Engineer: The target is gluconokinase from Shewanella: MMNNNPQIIVVMGVSGSGKSTFATELATRLKAKLIDGDDLHPRVNINKMANGIALDDTDRAQWLIRINDAIYSLQHKHESAVIVCSALKQAYRQAIRQNNQSITVIYLAAEQALIEQRLLQRQGHFMKSSMIDSQFAALEPPHQEPLTVTVNANQNLAMMLKDALQQLSHQAS

The starting design is an 83-residue minibinder: MDRLERIVRKFLAKGYTPEEVELFIDVAEYVIALNSFFTDDDRDYDYFSDRALNVLENWLKMDPEALRKLVREQLEVLERRLR

Here is the predicted structure of the unmutated complex.
């Protein structure tokens, strides 16, 4: 029953799949909070990232705990939220879900060629193909995970939103 | 002059070789990619570019021996992740 229960939705996908734009509009339509998962890193991670130090598994675990706690708080306050988080690995998604009420994941599915094409159209950027490769190498698509919706990123925003909302409605019925 | 060109000139003025600066850029980019894959089509590369440039600016403030050590350490992480 989507209308009476708060909804926590995690929008995931690789960089360039349109996560932030999609999540912003989805949150508006659902009258939900918009939360950027990157904003929930603890200070230690923020300092490491700002200094060019790679986060390790322990660092990511602490970050995922903060996302999990934020969801716990939202669900107990009966508030809905759309959370932007690449969440590329299954273990990350499991950590976000653990000991919380139901969470829906929307996976913005994009083929690597589409992401590469989109990025070739940008001017003045120096970070290109190696970033894309590493993201797709890390990606574990959530095809058989519970409460997961896949939306094709090859569509324009309006069609992606229509597709997502239709699938979310079917899950509630 | 764009932001990257200004940063590169500052590294060179401090006595780093062009080869070292190229390596610093590559390592900064890849570490940012490993640490965060957030963003959308409107901001994804601009956002990553700004974060990598911020890292490089922070590295300019470091002692050169400390920076070379840090970069070597991140290269070892990258090599383990690429296997």
């Amino acid at each position: 029953m989507m209308n009476n229960n708060p909804q926590i939705i995690v929008v995931m996908g690789v960089s360039g799949s349109g996560k932030s734009t999609f999540a912003t509009e989805l949150a508006t339509r659902l009258k939900a909070k918009l939360i950027d998962g990157d904003d929930l890193h603890p200070r230690v991670n923020i300092n490491k990232m700002a200094n060019g130090i790679a986060l390790d598994d322990t660092d990511r675990a602490q970050w995922l705990i903060r996302i999990n706690d934020a969801i716990y708080s939202l669900q107990h306050k009966h508030e809905s939220a759309v959370i932007v988080c690449s969440a590329l690995k299954q273990a990350y998604r499991q950590a976000i879900r653990q000991n919380n009420q139901s969470i829906t994941v929307i996976y913005l599915a994009a083929e690597q060629a589409l992401i590469e094409q989109r990025l070739l159209q940008r001017q003045g950027h120096f970070m290109k193909s190696s970033m894309i490769d590493s993201q797709f190498a890390a990606l574990e698509p959530p095809h058989q995970e519970p409460l997961t919706v896949t939306v094709n990123a090859n569509q324009n925003l309006a069609m992606m939103l229509k597709d997502a909302l239709q699938q979310l409605s079917h899950q509630a019925s | 002059m764009d932001r990257l060109e200004r940063i590169v000139r500052k590294f060179l003025a401090k006595g780093y070789t062009p080869e070292e600066v190229e390596l610093f850029i590559d390592v900064a980019e890849y570490v940012i990619a490993l640490n965060s894959f957030f963003t959308d089509d409107d901001r994804d590369y601009d956002y990553f570019s700004d974060r990598a440039l911020n890292v490089l600016e922070n590295w300019l403030k470091m002692d050169p021996e400390a920076l070379r050590k840090l970069v070597r350490e991140q290269l070892e992480v990258l090599e383990r992740r690429l296997r």

How does it sit?

Analyst: Every structure and binding outcome here is a prediction, with no measurement behind it. Binder helix 2 lies across target G52 to L55, F126, M127 and M131. The following loop reaches target D38 and W63, while helices 3 and 4 flank target A50 to A54.

Engineer: Take D40->G/Y45->D/S49->R. Binder D40 grazes the target's G16 to S20 stretch, Y45 rests on target L119, K128 and M131, and S49 has no steady partner.

Analyst: This variant ranks better and becomes the working design. The pose shifts: D45 packs on target F126 and hydrogen-bonds to its backbone, R49 brushes that ring, and binder R43 forms a salt bridge with target D36. Glycine may help the loop settle, but no substitution can take sole credit.

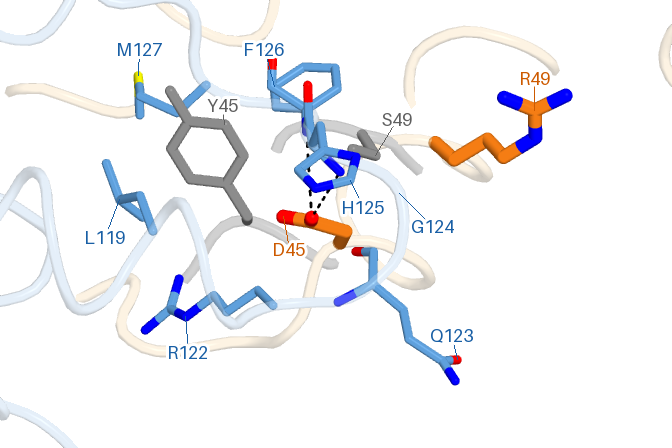
Y45->D/S49->R near target R122 to M127, with old side chains gray, new ones orange and target residues blue. Dashes in these pictures mark polar contacts in a single prediction; only those that persist from model to model count as bonds in the text.

Engineer: What about F38->W, where the binder's ring lies against target R60 and Y92?

Analyst: The ranking is essentially unchanged, so F38 stays. Tryptophan keeps both partners and also reaches target K89, suggesting spare room but little reward for filling it.

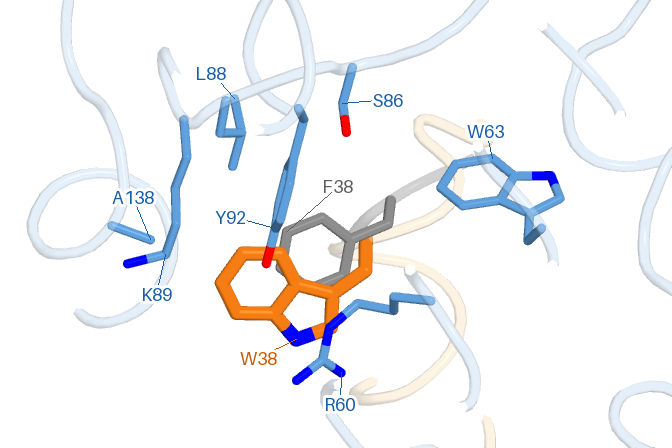
F38->W among target R60, K89 and Y92.

Engineer: And D45->R/Q74->F? Binder D45 holds target F126, while Q74 packs on target I53 and hydrogen-bonds to the A54 backbone.

Analyst: It ranks far worse, with no reliable pose from which to read contacts. Charge reversal near target R122 could hurt, as could a ring unable to make glutamine's hydrogen bond.

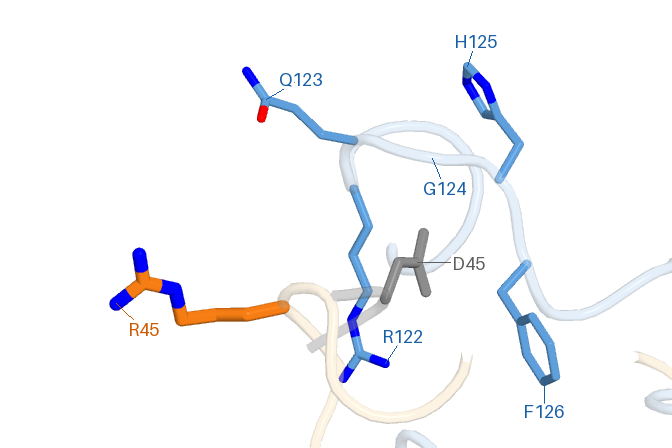
D45->R beside target R122 to F126, with the variant laid onto the earlier pose.

Engineer: Try F38->Q/R81->N. Binder F38 touches target R60 and Y92, and R81 sits near that same positive R60.

Analyst: The calculation has no real preference, and neither is kept. Q38 retains only target R60, while N81 forms a backbone hydrogen bond with target S134. Relieved repulsion may offset lost packing.

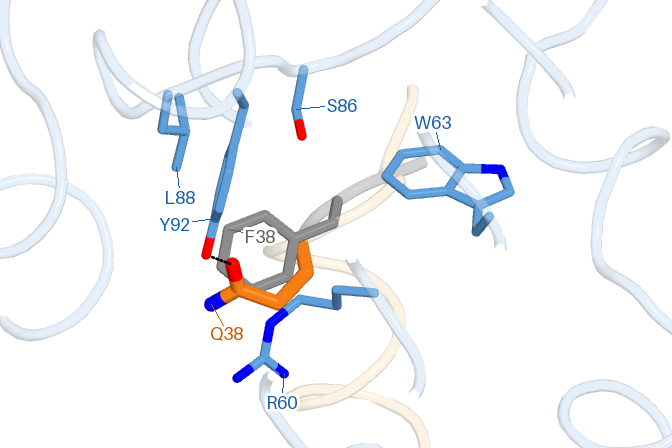
F38->Q near target R60 and Y92.

Engineer: How about I32->Y/Q74->S? Binder I32 just brushes target M49, and Q74 holds target I53 and A54.

Analyst: Binding is predicted to be much weaker, and no dependable pose emerges. Serine may be too short to replace glutamine, or tyrosine too bulky.

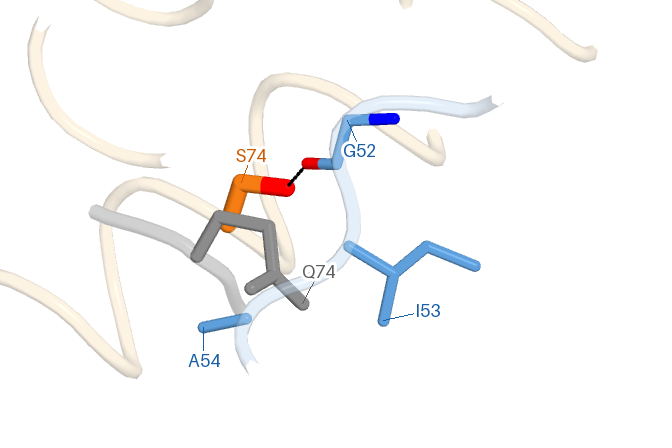
Q74->S beside target G52, I53 and A54.

Engineer: Consider I32->V/T39->M. Binder I32 skims target M49, and T39 lightly meets target D38, H41 and S86.

Analyst: It ranks about level and is set aside. V32 packs on target F126 and M39 on target D38 and H41, but binder F38 loses target Y92 and D42 stops packing on target K19. These shifts may cancel.

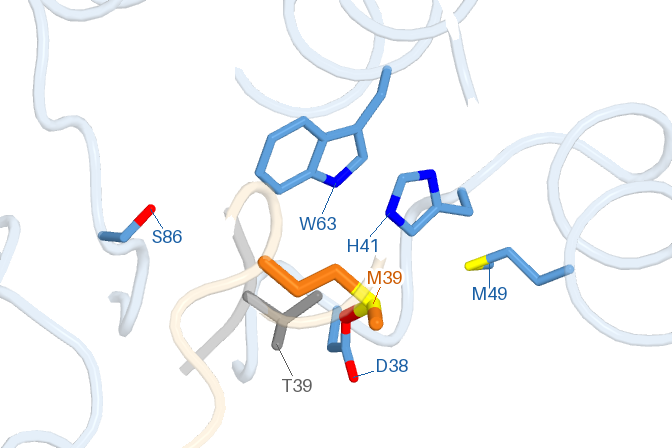
T39->M near target D38, H41 and S86.

Engineer: What of D45->E/Q74->Y, at the binder's contacts with target F126 and with I53 and A54?

Analyst: The calculation strongly disfavors it, leaving the pose uncertain. Position 45 keeps its charge this time, so suspicion falls on losing Q74, common to all three poorly placed variants, though never changed alone.

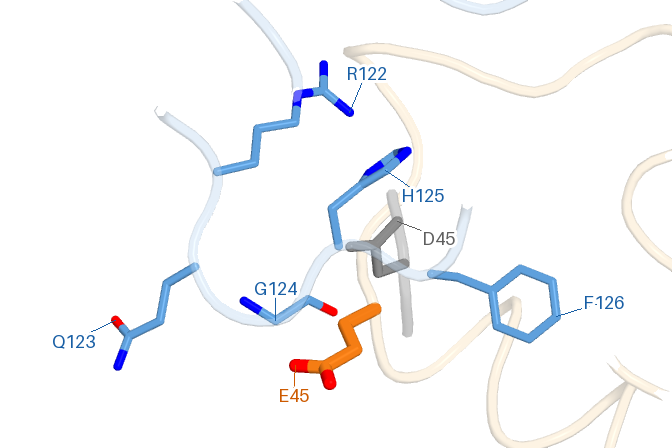
D45->E beside target R122 to F126.

Engineer: Take V31->M/F37->Y/R81->D. Binder V31 covers target G52 to A54, F37 packs on target M127, M131, S134 and Q135, and R81 neighbors target R60.

Analyst: This ranks much worse. M31 loses target I53, Y37 makes only glancing contacts, and D81 finds no steady partner. The added hydroxyl may not fit the phenylalanine site, though the other substitutions could share the blame.

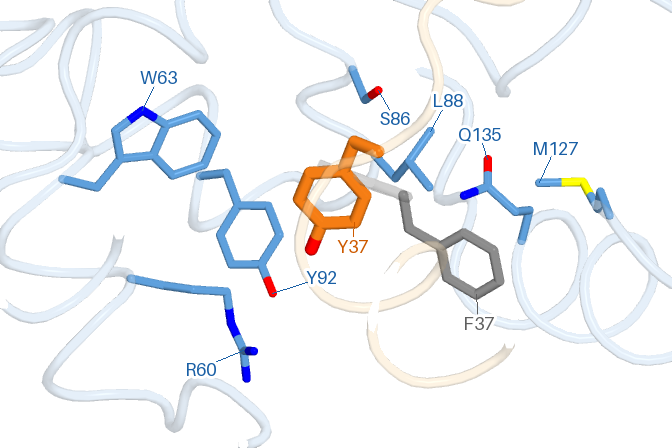
F37->Y among target S86, L88, M127 and Q135.

Engineer: And F38->Q/Q74->D? Binder F38 rests on target R60 and Y92, and Q74 on target I53 and A54.

Analyst: Weaker binding is predicted. Q38 again keeps only target R60. D74 preserves the hydrogen bond to target A54 but loses the I53 packing. Since Q38 is tolerated alongside N81, aspartate is the likelier cause, suggesting that glutamine's length matters.

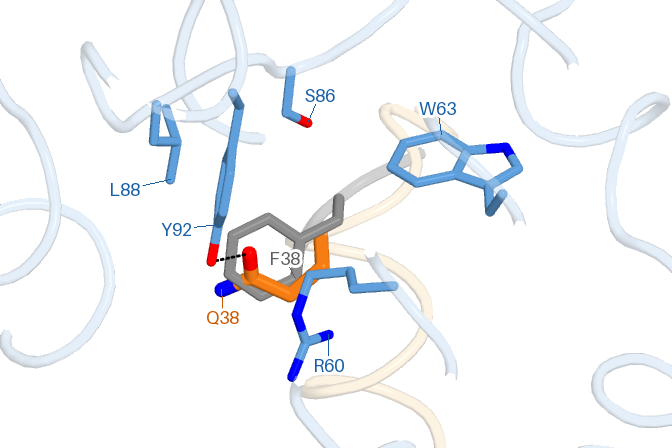
F38->Q near target R60, W63 and Y92.

Engineer: What does R49->M do, where the binder's arginine only grazes target F126?

Analyst: The ranking holds steady, and R49 remains. Methionine touches the ring just as lightly, so the positive charge seems dispensable here.

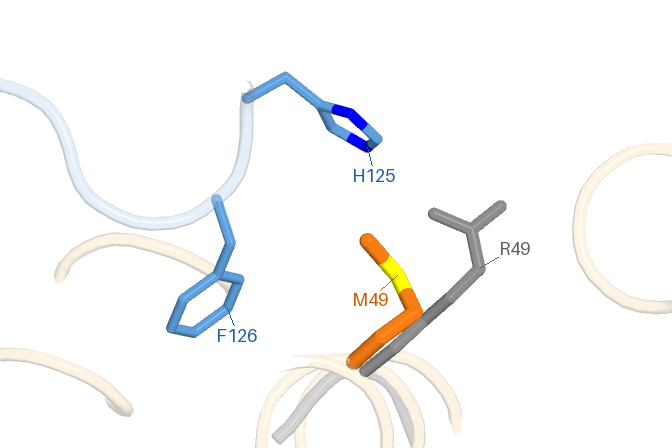
R49->M beside target H125 and F126.

Engineer: Suppose Y47->F/F48->L/R49->M. Binder Y47 skims target D38, F48 packs on target F126, and R49 brushes it.

Analyst: Predicted binding is much the same, so none is adopted. F47 has no steady contact, while L48 and M49 both pack on target F126, which apparently accepts aliphatic partners too.

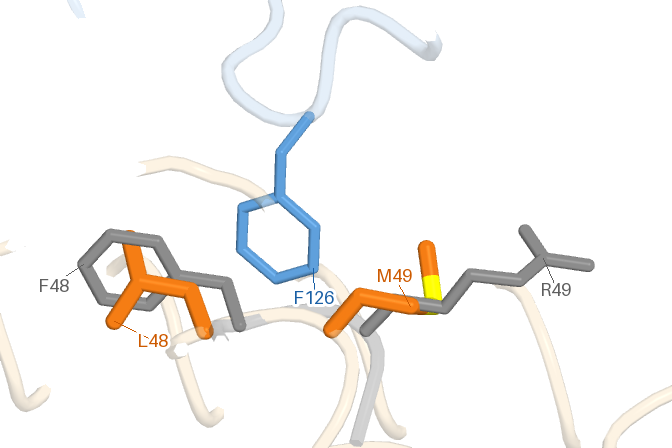
F48->L/R49->M around target F126.

Engineer: How about F37->V/G40->Y/D42->W? Binder F37 lies on target M127, M131, S134 and Q135, G40 grazes target K19 and V84, and D42 hydrogen-bonds to the target backbone at G16, G18 and K19.

Analyst: It is disfavored by the calculation. V37 keeps a backbone hydrogen bond with target S86 but loses the packing. Y40 meets target S20, W42 retains only the G16 hydrogen bond, and binder R43 loses target D36. Bulky rings probably disrupt this polar loop.

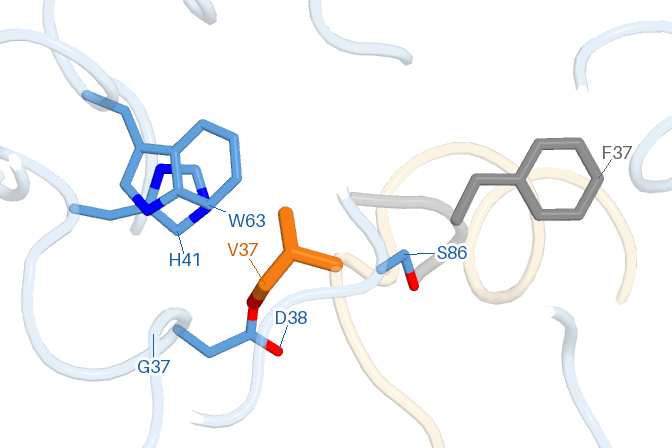
F37->V near target D38, W63 and S86, with the old binder laid onto the new pose.

Engineer: Try D41->S/F48->L. Binder D41 makes a backbone hydrogen bond with target S15, and F48 rests on target F126.

Analyst: This is predicted to bind more tightly, and both enter the working design. S41 hydrogen-bonds to target D36, L48 keeps target F126, and binder D42 gains a backbone hydrogen bond with target S20. Replacing an acid with a donor near an aspartate plausibly helps, although serine is not tested alone.

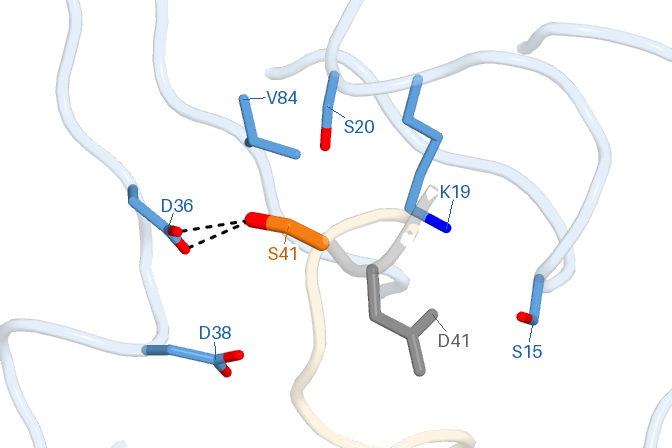
D41->S near target S15, S20 and D36.

Engineer: And L70->E/L82->I? Binder L70 packs on target I53, and L82 on target M131.

Analyst: That ranks worse. E70 still touches target I53 but brings charge to a hydrophobic contact, and I82 loses target M131. Either could be responsible.

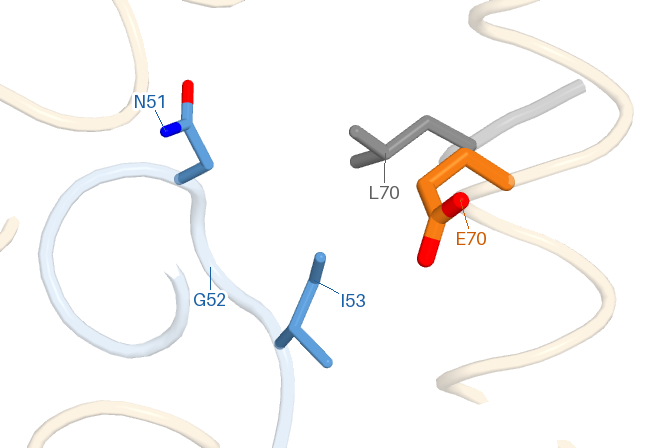
L70->E beside target N51, G52 and I53.

Engineer: Consider D42->L/R43->F. Binder D42 bonds to the target's G16 to S20 backbone and pairs with K19, while R43 pairs with target D36.

Analyst: The prediction is weaker binding. L42 packs on target S20 and F43 on target S15, but both salt bridges and the hydrogen bonds disappear. Nonpolar contact seems a poor substitute here.

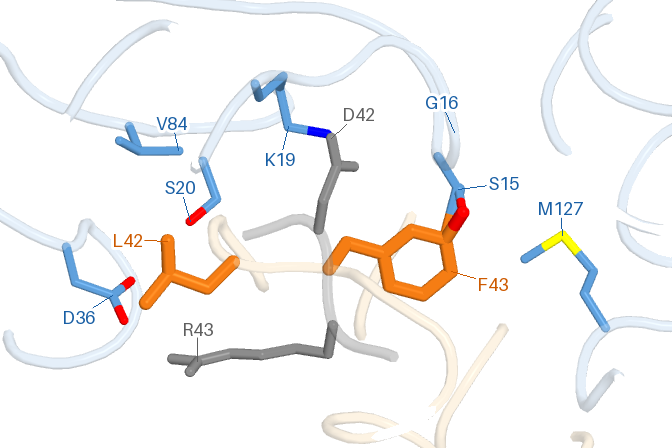
D42->L/R43->F near target S15, K19, S20 and D36.

Engineer: What about T39->S? The binder's threonine hydrogen-bonds to target D38 and packs on target H41 and W63.

Analyst: The calculation favors it, and it joins the working design. S39 trades those contacts for backbone hydrogen bonding with target S86. Dropping the methyl branch may let the loop sit closer to that residue.

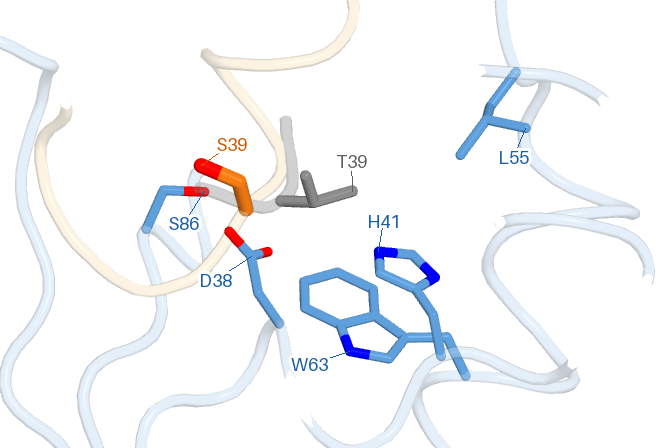
T39->S among target D38, H41, W63 and S86.

Engineer: Take A33->L/N54->E. Binder A33 touches target M127 and M131, and N54 skims target A50.

Analyst: It ranks better, so both are carried forward. L33 extends to target F126 and K128 as well, and binder L34 and L82 gain packing on target M131. E54 still only skims target A50. Fuller hydrophobic packing is a plausible explanation, though the pair is never separated.

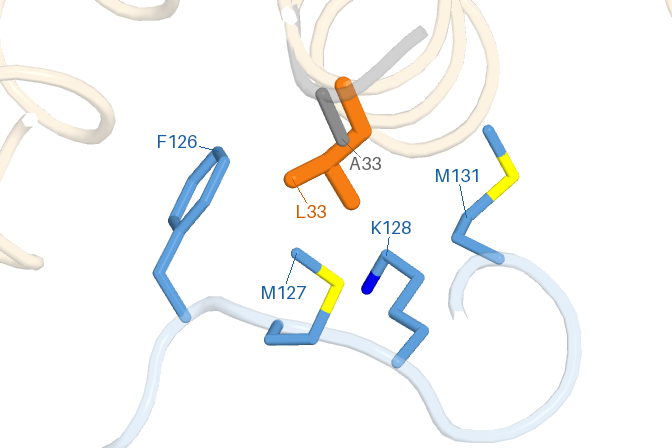
A33->L against target F126, M127, K128 and M131.

Engineer: And L34->Q, where the binder's leucine lies on target M131?

Analyst: That variant ranks worse, and leucine stays. Q34 still touches target M131, while binder F37 trades target S134 for M127. A polar amide probably suits the methionine less well.

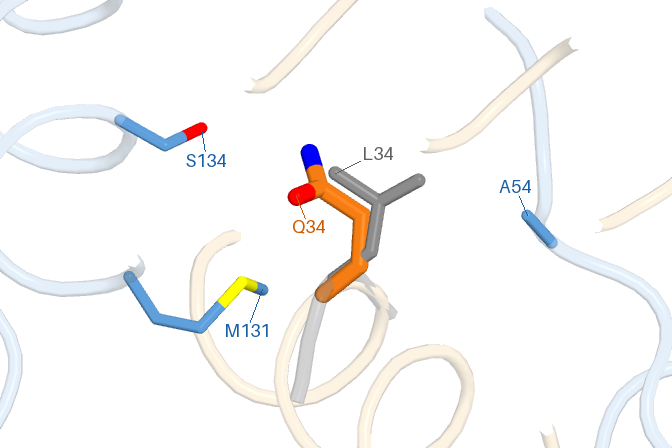
L34->Q near target A54, M131 and S134.

Engineer: Which design comes out best overall?

Analyst: The one carrying A33->L/T39->S/D40->G/D41->S/Y45->D/F48->L/S49->R/N54->E. It ranks far better than the start, with a confidently predicted interface.

Its sequence is: MDRLERIVRKFLAKGYTPEEVELFIDVAEYVILLNSFFSGSDRDDDYLRDRALEVLENWLKMDPEALRKLVREQLEVLERRLR

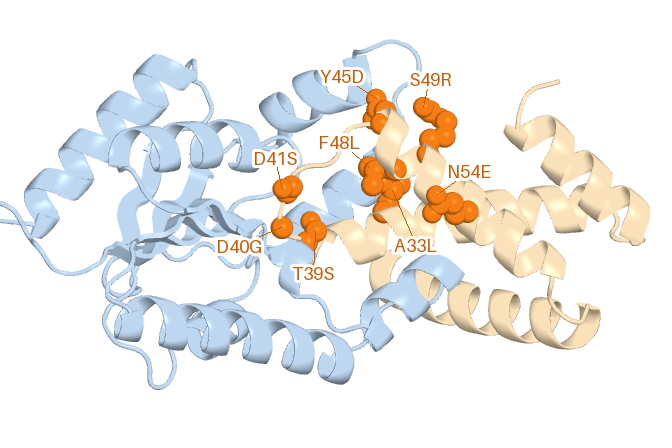
The final complex, with the target pale blue, the binder pale orange and side chains that differ from the start as orange spheres.

Engineer: So what does this target want from a binder?

Analyst: The predictions favor hydrophobic side chains around target F126 and M131, supplied by binder L33, L34, F37, L48 and L82, with D45 bonding to the F126 backbone and pairing with target R122. In the binder loop, they favor small residues at 39 to 41, then D42 and R43 opposite target K19 and D36. At target I53 and A54, they favor keeping binder V31, L70 and Q74, alongside N35's hydrogen bonds to the target backbone. Binder positions 38 and 49 look tolerant.

Variants that replace binder Q74 or F37, strip the loop's charged pair, or make L34 or L70 polar are all disfavored, although most of that evidence comes from combined substitutions.